Client: My target is a thioredoxin domain-containing protein from Candidatus Kryptonia, possibly just one domain of it.

Target sequence: MKIQFLYFSDCPNHKKARENLLEAIEKARIKDYHIEEIEIKTEEEALKYKFPGSPTIRVNGVDVDPSYMDSGNYGMTCRIYKINGQFYGAPTVEMIKEALEDASFYEGIKEVGGCC

Starting minibinder, 77 residues: SSLLDRIYRILKINGVENAKEIAEAFEKIIEYSRNSKNKILQYMKVYLEKYGLADKADMVVASFPKVLDDILKEMNQ

The predicted pose of the binder on its target:
Amino acid sequence: MKIQFLYFSDCPNHKKARENLLEAIEKARIKDYHIEEIEIKTEEEALKYKFPGSPTIRVNGVDVDPSYMDSGNYGMTCRIYKINGQFYGAPTVEMIKEALEDASFYEGIKEVGGCC
Amino acid sequence: SSLLDRIYRILKINGVENAKEIAEAFEKIIEYSRNSKNKILQYMKVYLEKYGLADKADMVVASFPKVLDDILKEMNQ
């Protein structure tokens, strides 16, 4: 399981997001994972990583926010999460945990043309 | 099942090779994520990309939103 943690250091909510990610991993009981932390330092990097704002967490390339839609709006900015009608500066433990559990389920789906 | 047949027909119309195996995977995605249409669509896309069908993934996934509305209504009754 590959986890990408993307952040812009001027947005302080990446600290909470990192805590929430580690708690979610523990609660989802994920044993085989790799976290790639990526600090976005330039607008060029924001475009390269399709970074919609800080913090962003992807699990196997899928954003942890189930409502996320890529609108092409990338930049070195602070991201807002809307969860049950409330606004947060970081994904919650529960949002991330659900994304990790989904990724675990989908990793078990057989590949087409795969042997064994 | 009628769900598997509906998925299979959409895949065949879009010219997807191995439509039977992909339809089985899509059925599992729909059943597991039956509470979120957006989540289903995202994982359908990721699955097709994993199988080297990235060039067709957007077209194939775009064929599902209306059918998913009907399927999810039936499943969540």
């Amino acid at each position: 399981m590959k986890i990408q943690f993307l952040y812009f250091s001027d947005c302080p909510n990446h600290k909470k997001a990192r805590e929430n990610l580690l708690e979610a991993i523990e609660k989802a009981r994920i044993k085989d994972y790799h976290i790639e932390e990526i600090e976005i330092k330039t607008e060029e990097e924001a475009l390269k990583y399709k970074f919609p704002g800080s913090p962003t967490i992807r699990v196997n390339g899928v954003d942890v926010d189930p409502s996320y839609m890529d609108s092409g709006n990338y930049g070195m900015t602070c991201r807002i999460y809307k969860i049950n009608g409330q606004f947060y500066g970081a994904p919650t433990v529960e949002m991330i945990k659900e994304a990790l559990e989904d990724a675990s389920f989908y990793e078990g789906i057989k590949e087409v043309g795969g042997c064994c | 099942s009628s769900l598997l047949d509906r998925i299979y027909r959409i895949l065949k119309i879009n010219g997807v090779e191995n439509a039977k195996e992909i339809a089985e995977a899509f059925e599992k995605i729909i059943e597991y994520s039956r509470n979120s249409k957006n989540k289903i669509l995202q994982y359908m896309k990721v699955y097709l990309e994993k199988y080297g069908l990235a060039d067709k993934a957007d077209m194939v996934v775009a064929s599902f939103p209306k059918v998913l509305d009907d399927i999810l209504k039936e499943m969540n009754q």

Where does the binder sit?

Consultant: Its second and third helices face a target helix carrying Asp102, Phe105 and Tyr106, a loop around Val62 and Pro66, and a stretch from Ile109 to Val112. All the structures and outcomes we discuss are computed predictions, not measurements.

Client: My substitutions are all in the binder, so the partners I name are the target's. Take Tyr32→Arg/Lys39→Arg. Tyr32, in helix 2, lies against Asp102, Phe105 and Tyr106. Lys39, in helix 3, touches Pro66 and forms a salt bridge with Asp102.

Consultant: Predicted binding is improved, and this variant becomes the parent, the best design so far and the base for new substitutions. Arg32 keeps the aromatic contacts and forms a salt bridge with Asp102. Arg39 retains lysine's contacts, reaches Ala99 and hydrogen-bonds to the backbone of Asp63 and Val64. Arginine's broad, charged tip plausibly suits both the carboxylate and the loop's carbonyls, though neither substitution can take the credit alone.

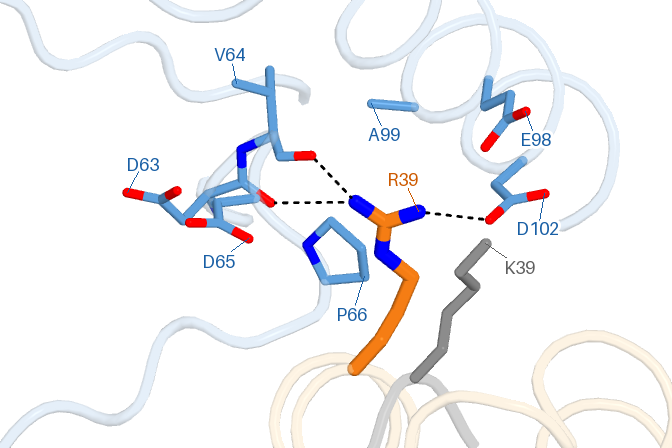
Lys39→Arg near the target's Asp63, Val64, Pro66 and Asp102, with the old side chain gray, the new one orange and target residues blue. Here and below, any dashes link polar atoms that lie close in one sampled model; the text goes by what most predictions agree on, which may be fewer bonds.

Client: What about Ile22→Leu/Tyr51→Ala? Ile22, in helix 2, only grazes Val112, and Tyr51, in helix 3, rests on Glu111.

Consultant: Predicted binding is unchanged, so the parent stays. Neither new residue keeps a steady contact, which suggests that the tyrosine ring contributes little here.

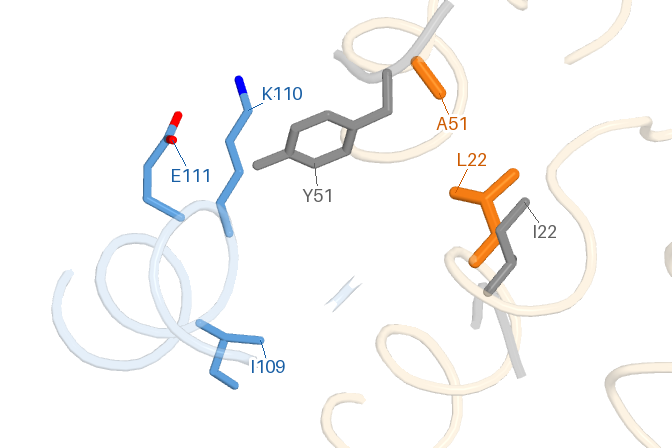
Ile22→Leu/Tyr51→Ala, with the target's Ile109, Lys110 and Glu111.

Client: And Arg32→Glu? The arginine pairs with Asp102 and leans on Phe105 and Tyr106.

Consultant: That is predicted to be deleterious. Glu32 keeps only Phe105, and the binder's Arg39 loses its bond to the Asp63 backbone. Replacing a salt bridge with like charges probably explains the decline.

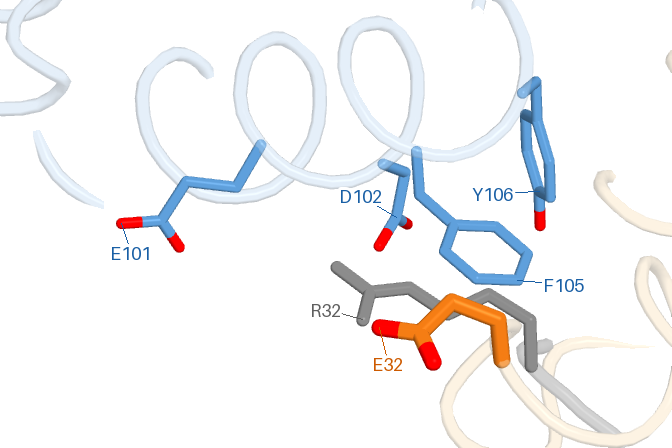
Arg32→Glu beside the target's Asp102, Phe105 and Tyr106.

Client: Suppose I make Tyr51→Arg, where the ring touches Glu111.

Consultant: The substitution is predicted to be neutral. A salt bridge might seem available, but Arg51 finds no lasting partner. Being near an opposite charge does not guarantee pairing.

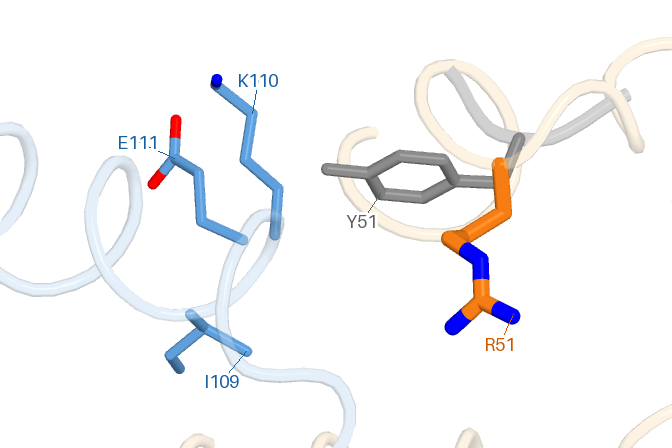
Tyr51→Arg with Ile109, Lys110 and Glu111 of the target.

Client: How does Glu21→Arg fare? Glu21 is in helix 2, against Val112.

Consultant: Predicted affinity holds steady, and the parent is kept. Arg21 touches Val112 just as glutamate does, so this contact seems indifferent to charge.

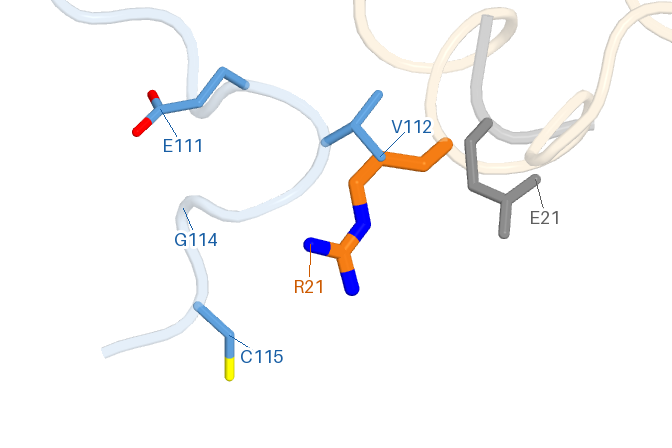
Glu21→Arg near the target's Glu111 and Val112.

Client: Consider Arg39→Pro/Gln42→Arg. Arg39 bonds to the Asp63 and Val64 backbone, touches Pro66 and Ala99, and pairs with Asp102. Gln42, a turn along helix 3, rests on Val62 and hydrogen-bonds to the Asp63 backbone.

Consultant: Predicted affinity decreases sharply, and no reliable complex emerges. Proline cannot supply arginine's bonds and may distort the helix, while Arg42 may fit poorly against the loop. Their effects cannot be separated.

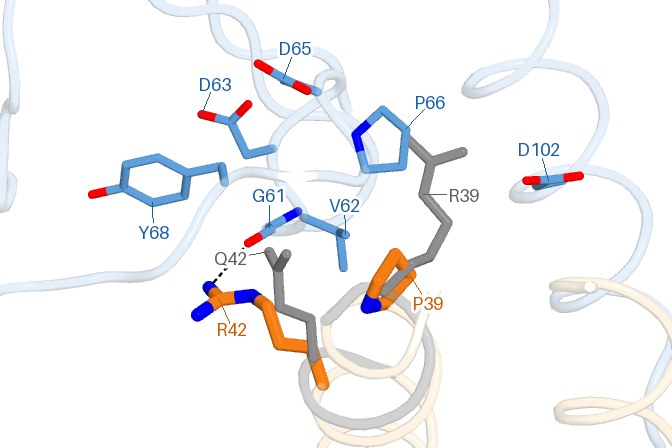
Arg39→Pro/Gln42→Arg by the target's Val62, Asp63, Pro66 and Asp102.

Client: What happens with Lys28→Phe? This helix 2 lysine touches Ile109.

Consultant: It underperforms in silico. Phe28 reaches both Phe105 and Ile109, but the binder's Glu21 leaves Val112 and its Tyr51 leaves Glu111. The ring may shift the binder, so that local packing comes at a cost elsewhere.

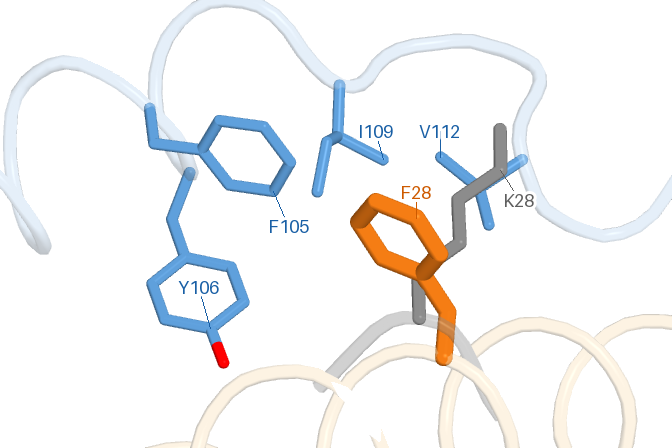
Lys28→Phe with the target's Phe105, Tyr106, Ile109 and Val112.

Client: And Gln42→Tyr, replacing the side chain that lies on Val62 and bonds to the Asp63 backbone?

Consultant: The variant is predicted to bind far worse, with no dependable placement on the target. This substitution acts alone, so I infer that the position favors glutamine's slim shape and amide over a bulky ring.

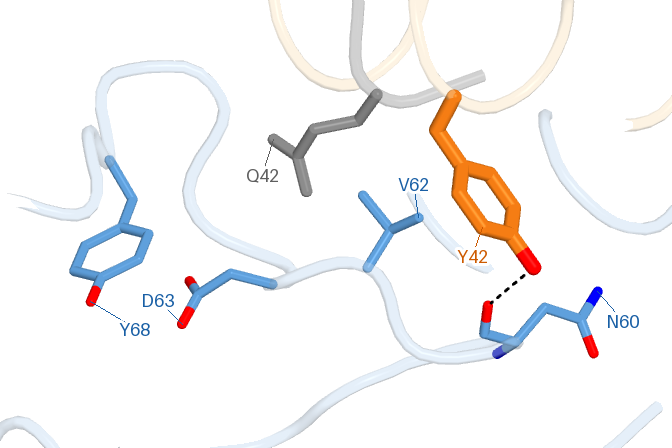
Gln42→Tyr near the target's Asn60, Val62, Asp63 and Tyr68.

Client: Take Arg39→Ile/Tyr47→Phe. Arg39 links the target loop with Ala99 and Asp102. Tyr47, in helix 3, touches Ile109 and hydrogen-bonds to the Val112 backbone.

Consultant: Predicted binding is reduced. Ile39 keeps only Pro66 and Phe47 only Ile109, while the binder's contacts with Tyr68, Glu111 and Val112 elsewhere also go. Both substitutions remove polar bonds, so either could be responsible.

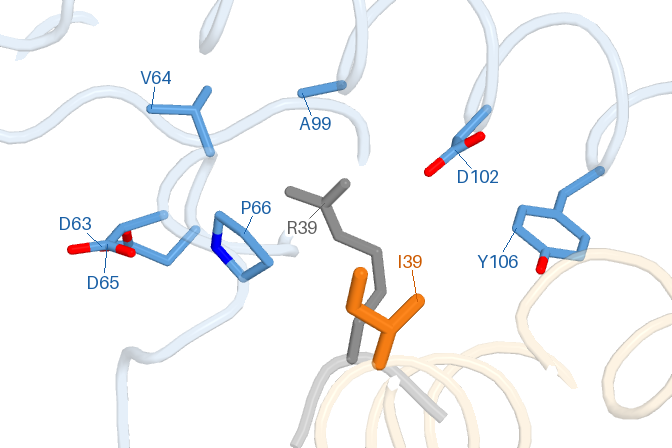
Arg39→Ile with the target's Asp63, Val64, Pro66 and Asp102.

Client: What does Ile22→Arg do, given that isoleucine just brushes Val112?

Consultant: Predicted binding is essentially unchanged, so it is not carried forward. Arg22 does form a salt bridge with Glu111, while the binder's Lys28 gains Phe105 and its Asn38 loses Tyr68. An ion pair at the rim may add little because water competes for both charges.

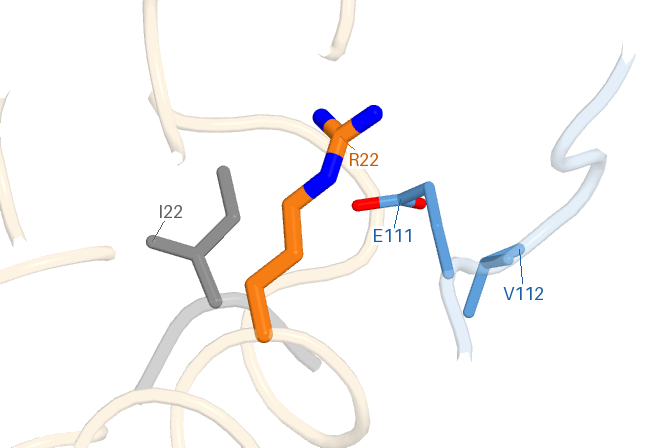
Ile22→Arg beside Glu111 and Val112 of the target.

Client: How about Ser33→Met? The serine is in the loop after helix 2 and hydrogen-bonds to Tyr106.

Consultant: Predicted affinity increases greatly, and this is the new parent. Met33 gives up that bond and lies against Asp102. Elsewhere, the binder's Val46 gains Tyr106, Lys28 gains Phe105 and Arg39 packs against Asp102, although Ile29 loses a backbone bond to Tyr106, Arg32 leaves that ring and Arg39 releases Asp63. A flexible, nonpolar side chain may fill space beside the salt bridges and let the interface settle differently.

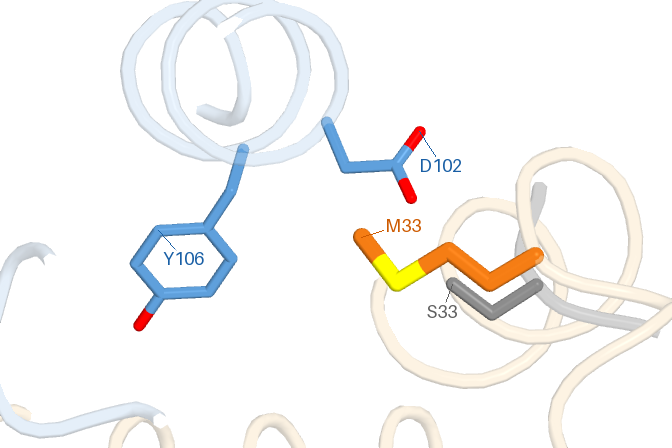
Ser33→Met with the target's Asp102 and Tyr106.

Client: From there, Met33→Trp/Tyr47→Phe. Met33 touches Asp102. Tyr47 now lies against Tyr106 and Val112, bonds to Tyr106 through its own backbone, and bonds to the backbone of Val112.

Consultant: The pair is predicted to be strongly deleterious, and the binder's position becomes uncertain. Tryptophan may be too large for methionine's space, and phenylalanine lacks the hydroxyl that presumably reaches Val112. Either or both could matter.

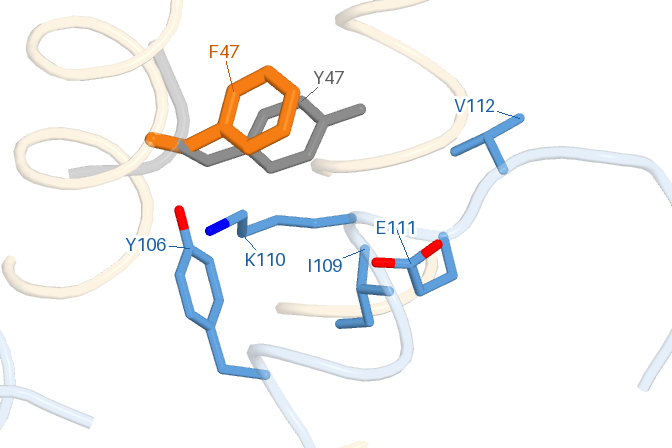
Tyr47→Phe near the target's Tyr106, Ile109 and Val112.

Client: What about Arg32→Met? In this parent, Arg32 pairs with Asp102 and rests on Phe105.

Consultant: It is predicted to bind worse. Met32 keeps Phe105 but cannot form the salt bridge, and the binder's Ser36 loses a hydrogen bond to the Pro66 backbone. Together with the glutamate variant, this suggests that the positive charge itself is useful.

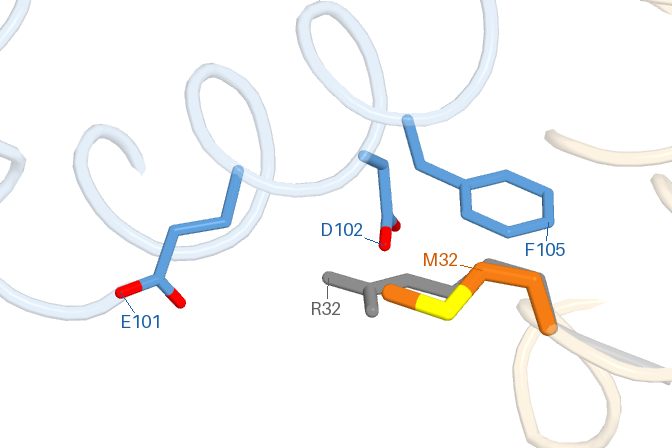
Arg32→Met beside the target's Glu101, Asp102 and Phe105.

Client: Consider Ile29→Leu/Lys50→Asn. Ile29, in helix 2, sits against Tyr106, and Lys50, in helix 3, hardly reaches Glu111.

Consultant: The combination is predicted to be neutral, and the parent stands. Leu29 moves to Ile109, Asn50 hydrogen-bonds to Tyr106 and touches Lys110, and the binder's Asn38 loses Met69. These exchanges may simply balance out.

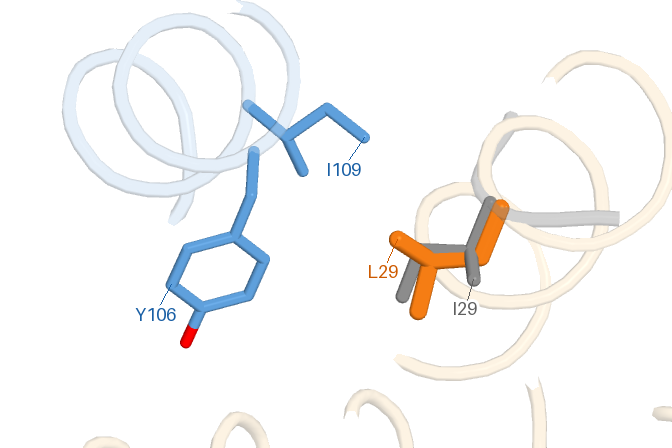
Ile29→Leu with Tyr106 and Ile109 of the target.

Client: And Val46→Trp? That helix 3 valine nestles against Tyr106.

Consultant: Predicted binding is greatly reduced, with no credible bound arrangement. The likely cause is crowding: an indole ring needs much more room than valine between the helix and the target.

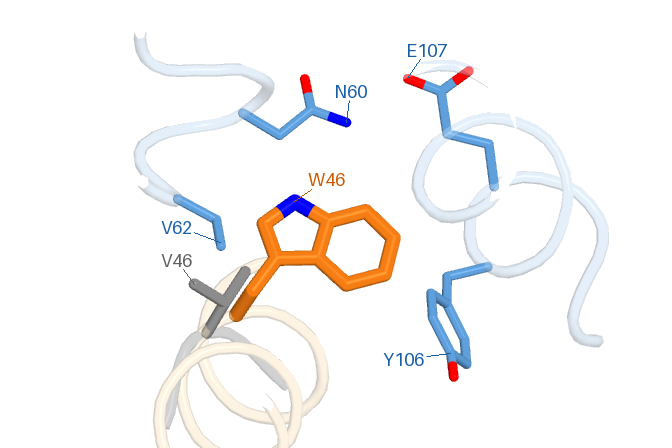
Val46→Trp near the target's Asn60, Val62, Tyr106 and Glu107.

Client: How does Glu21→Leu/Lys50→Tyr compare? These residues now only skim Val112 and Glu111, respectively.

Consultant: Predicted affinity is about the same, so neither is adopted. Leu21 brushes Gly113 and Gly114, and Tyr50 lies on Lys110. Both seem too peripheral for extra hydrophobic surface to help.

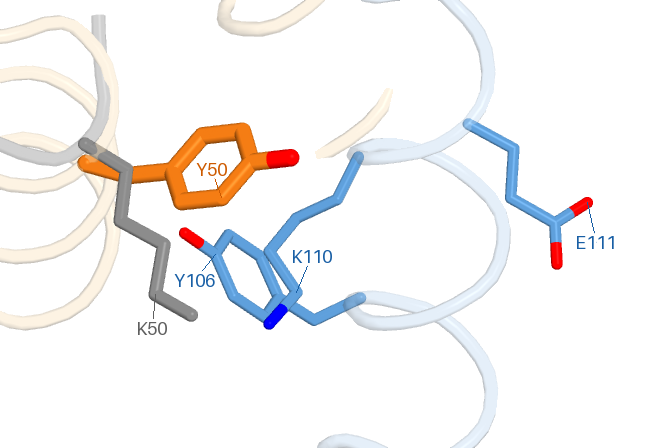
Glu21→Leu/Lys50→Tyr, shown at position 50 with the target's Tyr106, Lys110 and Glu111.

Client: What about Arg39→Ile by itself? Here the arginine bonds to the Val64 backbone, packs against Pro66, Ala99 and Asp102, and forms its salt bridge.

Consultant: It underperforms by a wide margin in silico. Ile39 holds only Pro66, and a new contact between the binder's Tyr43 and Asp102 does not compensate. This isolates position 39, and suggests that it needs reach, charge and hydrogen-bond donors to span the target's loop and helix.

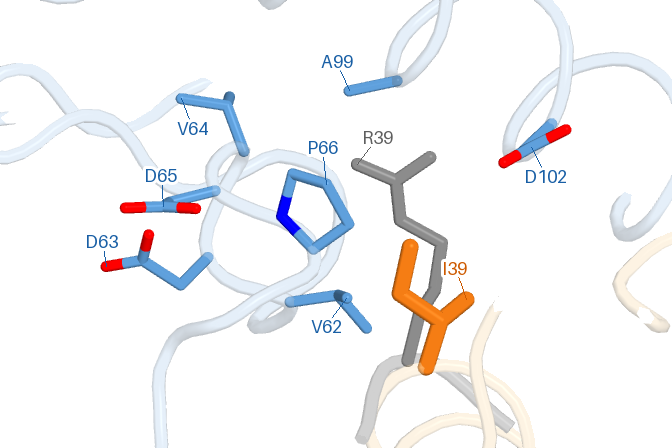
Arg39→Ile with the target's Val64, Pro66, Ala99 and Asp102.

Client: And Ile29→Val/Asn38→Arg? Ile29 touches Tyr106. Asn38, in helix 3, bonds to the Ser67 backbone and lies along Ser67, Tyr68 and Met69.

Consultant: Predicted affinity decreases. The shorter Val29 only grazes Tyr106 and Ile109, while Arg38 keeps Ser67 and Met69 but loses Tyr68. Looser packing at either position could account for it.

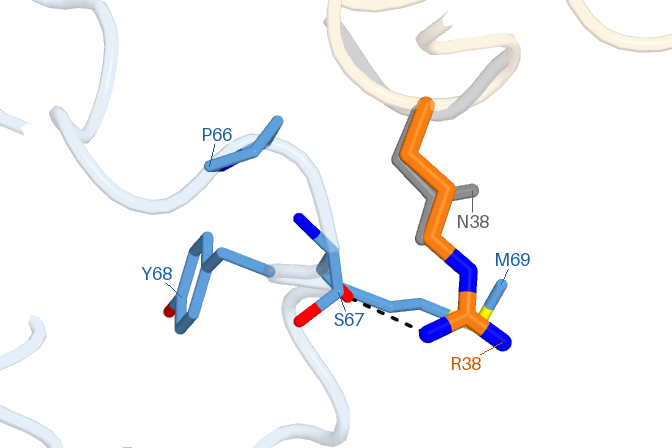
Asn38→Arg beside the target's Pro66, Ser67, Tyr68 and Met69.

Client: Which design is best overall?

Consultant: The one carrying Tyr32→Arg/Ser33→Met/Lys39→Arg. It is predicted to bind far better than the starting design, and its interface is modelled with confidence.

Final sequence: SSLLDRIYRILKINGVENAKEIAEAFEKIIERMRNSKNRILQYMKVYLEKYGLADKADMVVASFPKVLDDILKEMNQ

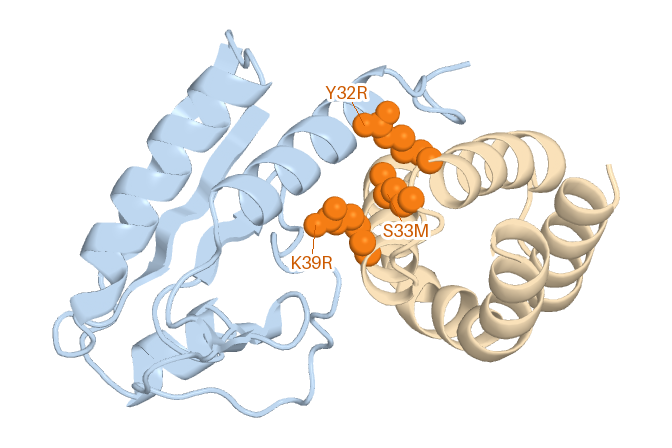
The final complex, with the target pale blue, the binder pale orange and side chains that differ from the start as orange spheres.

Client: So what does this target want from a binder?

Consultant: The predictions favor building around the target's Asp102. Binder Arg32 and Arg39 both pair with it, with Arg32 also resting on Phe105 and Arg39 reaching the loop backbone, and flexible, nonpolar Met33 packs beside it. Along the target loop, they favor keeping Gln42 and, less certainly, Asn38, whose amides suit backbone hydrogen bonding.

The target's Tyr106 is met by binder Ile29, Tyr43, Val46 and Tyr47. Position 46 appears to need a compact side chain, and position 29 accommodates leucine in the pairing tried. The Tyr47 hydroxyl looks worth keeping, though it is never removed alone and Tyr43 is never varied. Binder positions 21, 22, 50 and 51 tolerate change without predicted gain.

The predictions argue against glutamate or methionine at 32, isoleucine at 39, and large aromatic rings at 28, 42 or 46.